The starting design is a 94-residue helical minibinder, modelled against a mostly helical face of its target, a bacterial HPt domain-containing protein.

Target sequence: MDLTGNNAGGHNVSKVESNVDFDELLERVGGDAEFLQELFDIFLEDSVNLLSEIKENIASGDNEALQRTAHKLKGSISNFVPTGPVFDAAKSLEFMGRENELDAADTGYQQLTEHLTDLHSTIKQYGDNLA

Starting design: SFEERLEFFAEIDVDEIFEAAYELFGGDPEEVEEILAAEKEEFRREQRELYEKNKGSRELLRAYSALLHLKYFYRIAFRFGLSVDEFFEYLRRR

Structure prediction before any mutation:
């Protein structure tokens, strides 16, 4: 059995879902679920674009752009999960850009993509249940 | 807390929110200005609507205006990838 019980086919999800405190997020917007959904939509769209930019920054060797783009994505992620794998992946890429040490950047991008995809799924699932 | 933030936003000009976001975001100035201009235009439209709907009540105008400021504070934070907590603390100290 899956340790978390998150599904019978646990194979389709590589690990436990991101630990987002949706009740706290809803409280922060005064219980306005429609507004919270608007913020989710902003994040989902913008994070996809930022991830694309990170890939391009790595491919071009533009370490300063990598630092800036990863920093922006890290800030966006922190509003959902201020610690954990997806936050750490963005922070790691920001550091690589800041130090101009891009040897592990491709691996870091792959890890960020995996964890961000998990976060996206978690946010979308919660949003679908808001009615 | 939501009520603490709402009370703060009852006393602030929306331009302070936009200026603080610009100061905190170190990216491309042209992109920042374009995003802020669009958000400000939408804010002004919604502000006119709430005024017309509630102009008979000073208390409701104040409350809804504070909520509109809070709404745009969150929108700006999310648009610029700012930590909401850090952005709020920055605003409070200005």
């Amino acid at each position: 059995m899956d340790l978390t019980g998150n599904n019978a086919g646990g194979h389709n999800v590589s690990k436990v879902e991101s630990n987002v405190d949706f009740d706290e997020l809803l409280e922060r917007v005064g219980g306005d679920a429609e507004f919270l959904q608007e913020l989710f939509d902003i994040f989902l769209e913008d994070s996809v674009n930022l991830l694309s930019e990170i890939k391009e920054n790595i491919a071009s060797g533009d370490n300063e752009a990598l630092q800036r783009t990863a920093h922006k994505l890290k800030g966006s992620i922190s509003n959902f999960v201020p610690t954990g794998p997806v936050f750490d992946a963005a922070k790691s890429l920001e550091f690589m850009g800041r130090e101009n040490e891009l040897d592990a950047a491709d691996t870091g991008y792959q890890q960020l993509t995996e964890h961000l995809t998990d976060l996206h799924s978690t946010i979308k699932q919660y949003g679908d249940n808001l009615a | 807390s939501f009520e603490e933030r709402l009370e703060f936003f009852a006393e602030i000009d929306v331009d302070e929110i936009f200026e603080a976001a610009y100061e905190l975001f170190g990216g491309d100035p042209e992109e920042v200005e374009e995003i802020l201009a669009a958000e400000k235009e939408e804010f002004r439209r919604e502000q006119r609507e709430l005024y017309e709907k509630n102009k008979g009540s000073r208390e409701l105008l104040r409350a809804y205006s504070a909520l509109l400021h809070l709404k745009y504070f969150y929108r700006i934070a999310f648009r610029f990838g700012l930590s909401v907590d850090e952005f709020f603390e920055y605003l409070r100290r200005r």

Every structure and outcome here is a computer prediction, not a measurement.

The binder's fourth helix lays Tyr74 and Phe78 across a hydrophobic patch formed by target Phe35, Leu39, Ile42, Phe43 and Phe80. Alongside, binder Arg75 and Arg79 form salt bridges with target Glu38 and Asp46. Just past that helix, binder Leu82 and Val84 make backbone hydrogen bonds to target Asn79. Mutations always refer to the binder, and each variant is compared with the baseline, the best design so far.

How is K71F+S83A expected to bind relative to the starting design?

Result: Likely about the same, so neither mutation is kept. Phe71 lies against target Phe35, as the lysine did, and also meets Asp32. Loop position 83 only grazes the target as either serine or alanine. Neither original side chain appears essential.

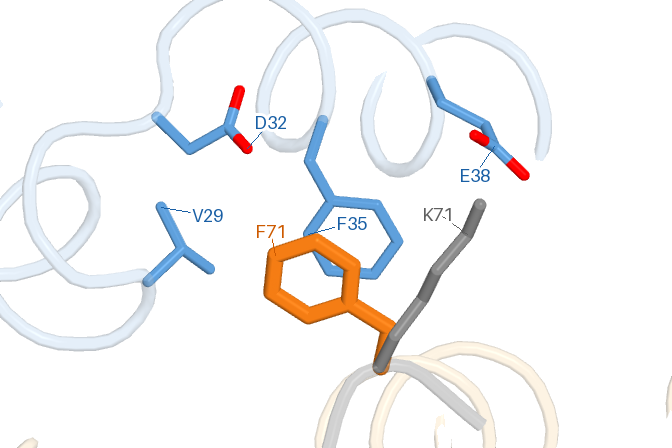
K71F beside target Val29, Asp32, Phe35 and Glu38, with the old side chain gray, the new one orange and target residues blue. In every panel, a dashed line is a polar contact in that particular model; the description keeps to bonds found in a majority of the models.

Does R79A weaken or strengthen the binder's grip?

Result: It greatly weakens the predicted grip, and Arg79 stays. Alanine scarcely reaches target Ile42 and cannot pair with Asp46. Nearby, binder Tyr74 and Arg75 lose packing against target Arg28 and Phe35, suggesting that the disturbance spreads along helix 4.

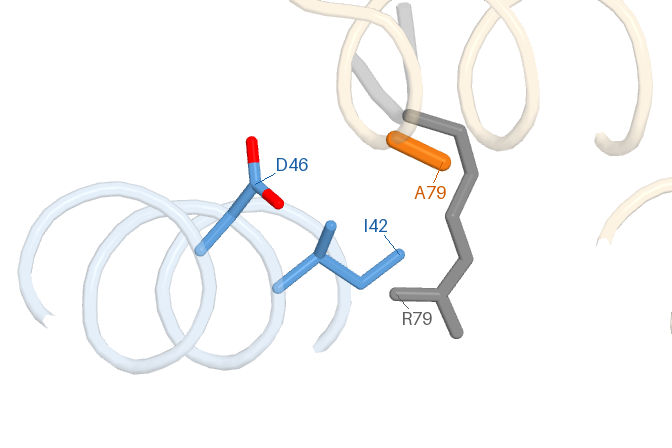
R79A with target Ile42 and Asp46.

What does F2Q do to affinity for the target?

Result: It lowers predicted affinity and is dropped. In helix 1, Phe2 rests on target Val29 and Gly30, whereas glutamine merely brushes Glu27 and Arg28. A flat, nonpolar ring probably covers this spot better than a flexible, polar side chain.

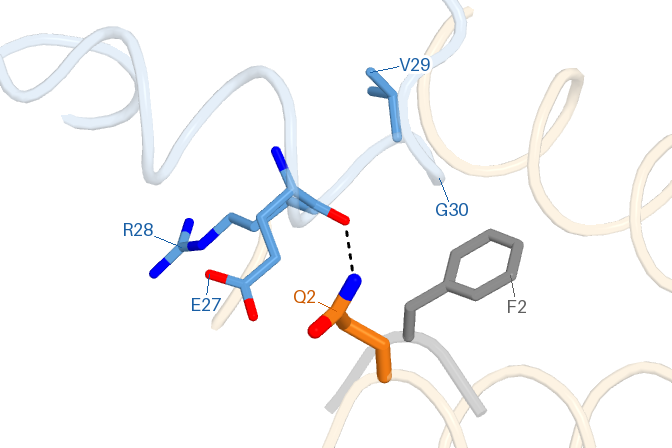
F2Q with target Glu27, Arg28, Val29 and Gly30.

Would R79K be expected to raise or lower binding?

Result: Lower it, most likely, so the baseline stands. Lysine keeps the positive charge but loses both the salt bridge to target Asp46 and close contact with Ile42. Binder Arg75 shifts its packing from target Phe35 to Ile42. Charge alone does not seem sufficient at position 79.

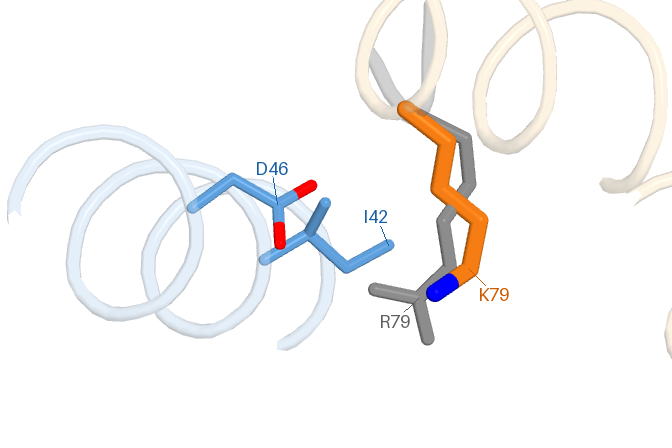
R79K with target Ile42 and Asp46.

Does L82Q affect how the binder holds the target?

Result: It seems to: modelled binding weakens, and Leu82 stays. The backbone hydrogen bond from this loop position to target Asn79 survives. Elsewhere, binder Phe25 and Tyr74 lose packing against target Lys72 and Arg28, while binder Lys71 gains a salt bridge to target Glu38. These mixed changes offer no clear explanation.

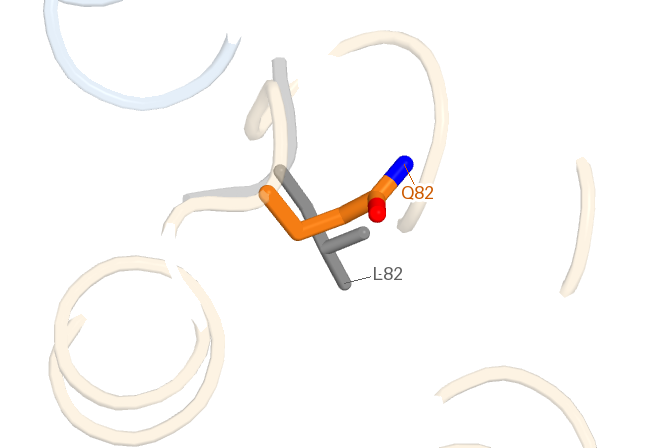
L82Q, with no target residue near enough to be drawn.

What is the expected outcome of G26I relative to the baseline?

Result: Binding is likely improved, and G26I is carried forward. The loop glycine hardly reaches target Arg68, but isoleucine settles against it. Arginine has a hydrocarbon stretch beneath its charged tip, which plausibly gives a nonpolar neighbour useful surface to cover.

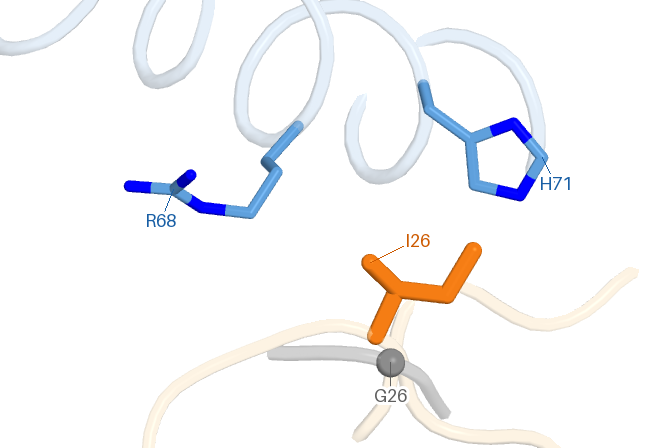
G26I with target Arg68 and His71.

Does F78V loosen or tighten the hold on the target?

Result: It loosens the predicted hold, so Phe78 remains. Valine still meets target Ile42, Phe43 and Phe80 but gives up Leu39 and Asn79, and binder Asp85 loses its salt bridge to target Arg28. The smaller side chain probably leaves the central hydrophobic patch underfilled.

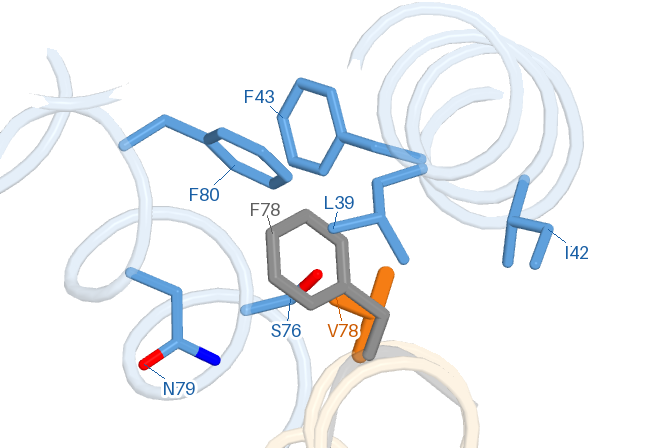
F78V among target Leu39, Ile42, Phe43, Ser76, Asn79 and Phe80.

What happens to affinity with K71R+Y74L?

Result: Predicted affinity rises, and both helix 4 mutations join the baseline. Arg71 keeps the contact with target Phe35 and adds a salt bridge to Glu38. Leu74 retains target Phe35 and Leu39, but gives up tyrosine's packing against Arg28 and Val29 and its hydrogen bond to the Arg28 backbone. Elsewhere, binder Phe2 gains a backbone hydrogen bond to target Glu27, and binder Val84 meets target Arg28. The new charge pair may help, but neither mutation can be credited alone.

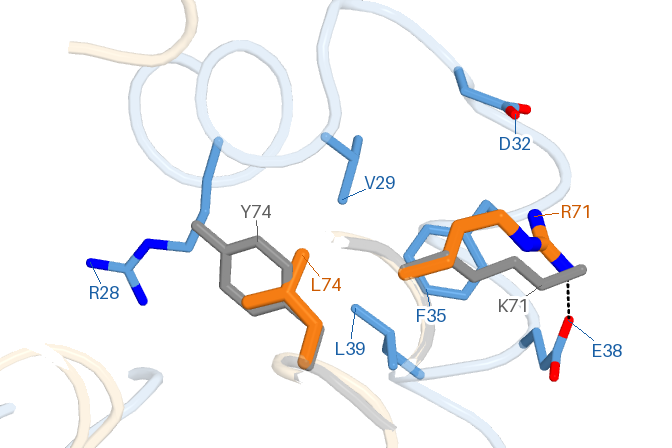
K71R+Y74L with target Arg28, Val29, Asp32, Phe35, Glu38 and Leu39.

Should we expect A77L to raise or lower binding?

Result: Lower it sharply, most likely, so Ala77 stays. Leucine turns a glancing contact between this helix 4 position and target Asn79 into a close one, while binder Asp85 loses its salt bridge to target Arg28. The extra bulk may crowd an area where the binder already fits around target Asn79.

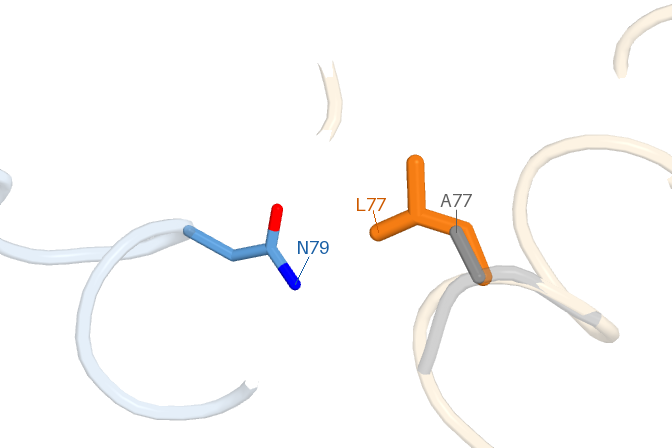
A77L with target Asn79.

Does F2I+D85E make a difference to binding?

Result: It seems to: computed binding is far weaker, and the pair is discarded. Ile2 keeps target Gly30 but loses Val29 and the backbone hydrogen bond to Glu27. In helix 5, Asp85 paired with target Arg28, whereas the longer Glu85 sits near target Glu24, a like charge. Either change could be costly, and their effects cannot be separated.

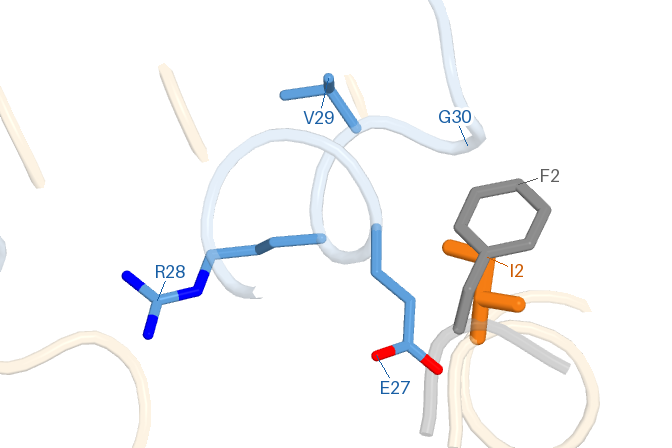
F2I with target Glu27, Arg28, Val29 and Gly30.

How is E3K+F78L expected to compare with the baseline?

Result: Binding is likely much impaired, and neither mutation is kept. Glu3 sat near the similarly charged target Glu27; Lys3 removes that pairing but finds no stable partner. Leu78 keeps the ring's contacts with target Leu39, Asn79 and Phe80, adding Ile42 and a backbone hydrogen bond to Ser76. These local changes do not explain the drop, though binder Phe2, Arg75 and Val84 all lose interactions.

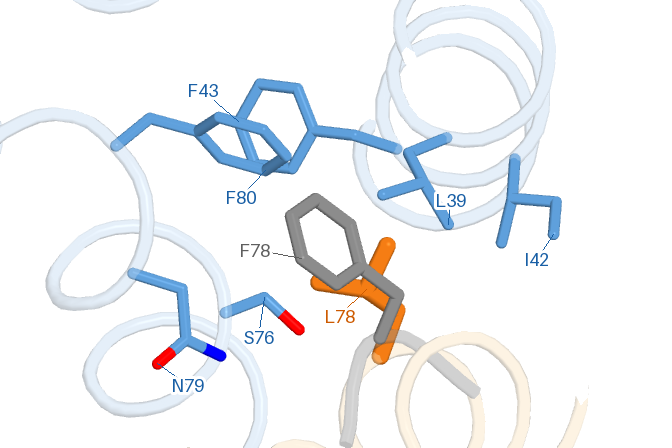
F78L among target Leu39, Ile42, Phe43, Ser76, Asn79 and Phe80.

Does F78E+R79K weaken or strengthen the grip?

Result: It weakens the modelled grip, leaving the baseline unchanged. Glu78 hydrogen-bonds to target Ser76 and Asn79 and lies against Ile42 and Phe80, but loses Leu39. Lys79 touches target Ile42, as arginine does in this baseline. Burying a charge in a hydrophobic patch may cost more than the hydrogen bonds repay, although R79K was already unfavorable alone.

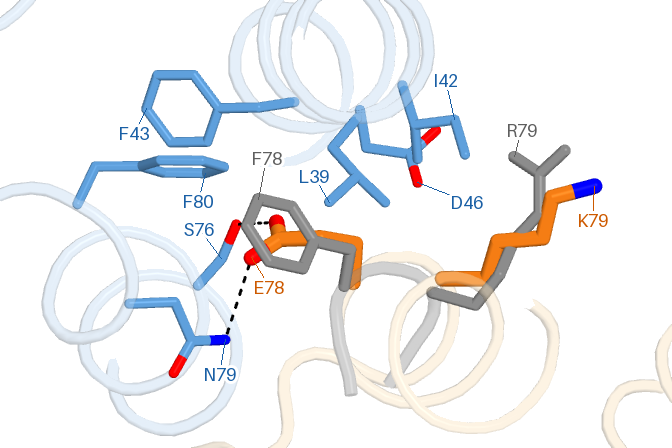
F78E+R79K with target residues including Leu39, Ile42, Ser76, Asn79 and Phe80.

What does R79Q do to affinity?

Result: It leaves predicted affinity about the same and is not adopted. In this baseline, Arg79 leans on target Ile42 without a salt bridge to Asp46, and glutamine preserves that packing. Alanine and lysine, tried singly on the starting design, both lost it. Reaching target Ile42 may therefore matter more than carrying a charge.

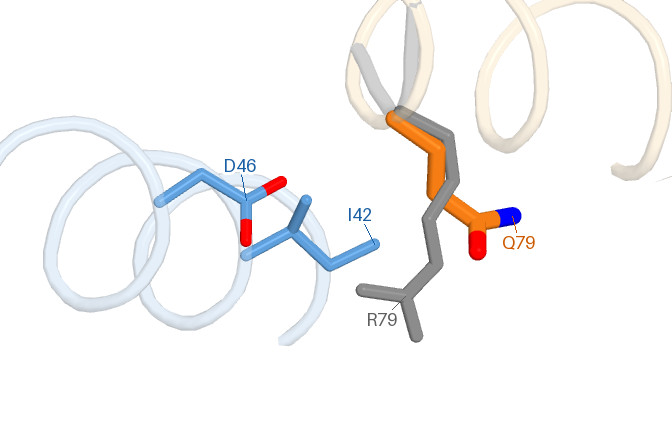
R79Q with target Ile42 and Asp46.

Would G81S be expected to raise or lower binding?

Result: Raise it, most likely, and G81S enters the baseline. Glycine only skimmed target Lys72, while serine rests against it. That lysine also gains packing and a backbone hydrogen bond from binder Ile26, while losing its contact with binder Phe25 and its salt bridge with binder Glu31. The benefit may come from the binder's loops fitting more snugly around it.

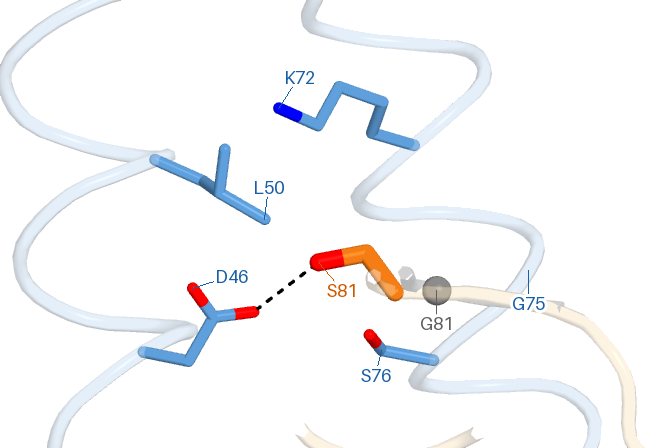
G81S with target Asp46, Leu50, Lys72, Gly75 and Ser76.

Does F78L+S83P affect binding?

Result: It seems to: predicted binding falls steeply, and the variant is set aside. Leu78 loses target Phe43, and Pro83 presses on target Gly75, which serine only grazed. Binder Phe2 and Ile26 lose packing against target Glu27 and Arg68, although binder Arg71 and Arg79 gain salt bridges. Both variants containing F78L fare badly, which casts suspicion on leucine, but proline's rigid backbone could also strain the loop.

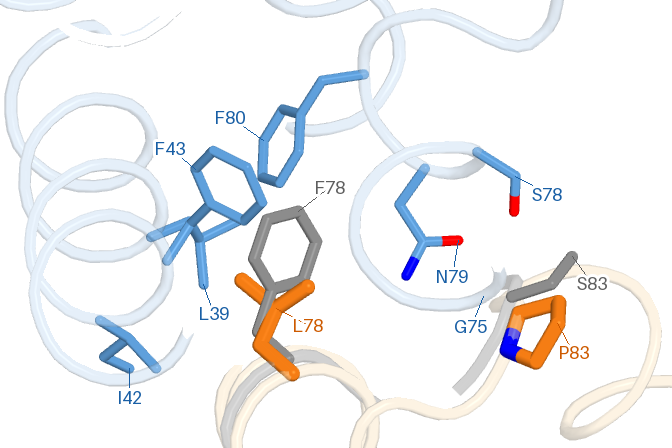
F78L+S83P with target residues including Leu39, Ile42, Phe43, Gly75 and Asn79.

What is the expected outcome of L50V+V84A?

Result: Binding is likely comparable to the baseline, which is retained. Binder position 50, in helix 3, has no lasting target contact either way. At the start of helix 5, Ala84 loses valine's packing against target Asn79 but keeps the backbone hydrogen bond, suggesting that the backbone matters more here than the side chain.

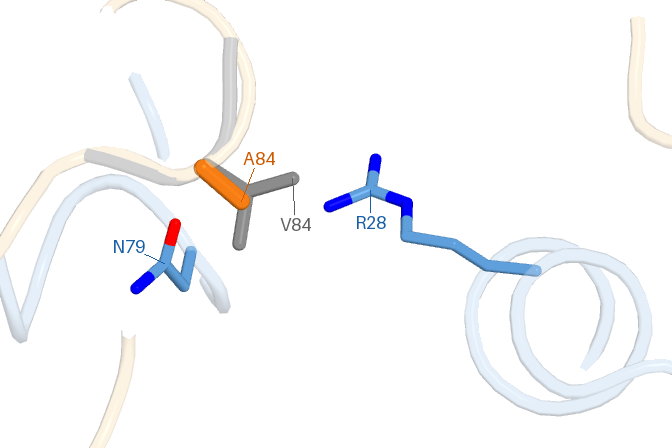
V84A with target Arg28 and Asn79.

The best design overall carries G26I+K71R+Y74L+G81S. It is predicted to bind far better than the starting design, and its interface is modelled with confidence.

Final sequence: SFEERLEFFAEIDVDEIFEAAYELFIGDPEEVEEILAAEKEEFRREQRELYEKNKGSRELLRAYSALLHLRYFLRIAFRFSLSVDEFFEYLRRR

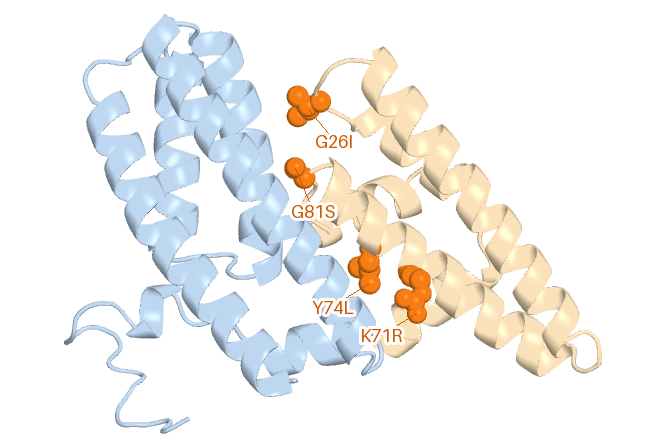
The whole final complex, with the target pale blue, the binder pale orange and side chains that differ from the start as orange spheres.

For this target, the predictions favor a helix with a hydrophobic centre and long polar side chains at its edges. Binder Phe78 covers target Leu39, Ile42, Phe43, Asn79 and Phe80, and every variant replacing its ring does worse. Binder Arg71 and Leu74, favored as a pair, cover target Phe35. In the final model, binder Arg71 and Arg75 form salt bridges with target Asp32 and Glu38, respectively. Binder position 79 appears to need a side chain that stays against target Ile42, as arginine and glutamine do.

Around that helix, the predictions favor keeping the binder's aromatic Phe2 beside target Gly30, and placing isoleucine at 26 and serine at 81 so that the binder's loops meet target Arg68, His71 and Lys72. The final model also preserves the backbone hydrogen bonds from binder Leu82 and Val84 to target Asn79. The binder changes to avoid, on these predictions, are a smaller side chain at 78, leucine's bulk at 77, alanine or lysine at 79, and glutamine at 2 or 82. Glu78, Ile2, Glu85, Lys3 and Pro83 in the binder deserve caution too, though each appears only alongside another mutation.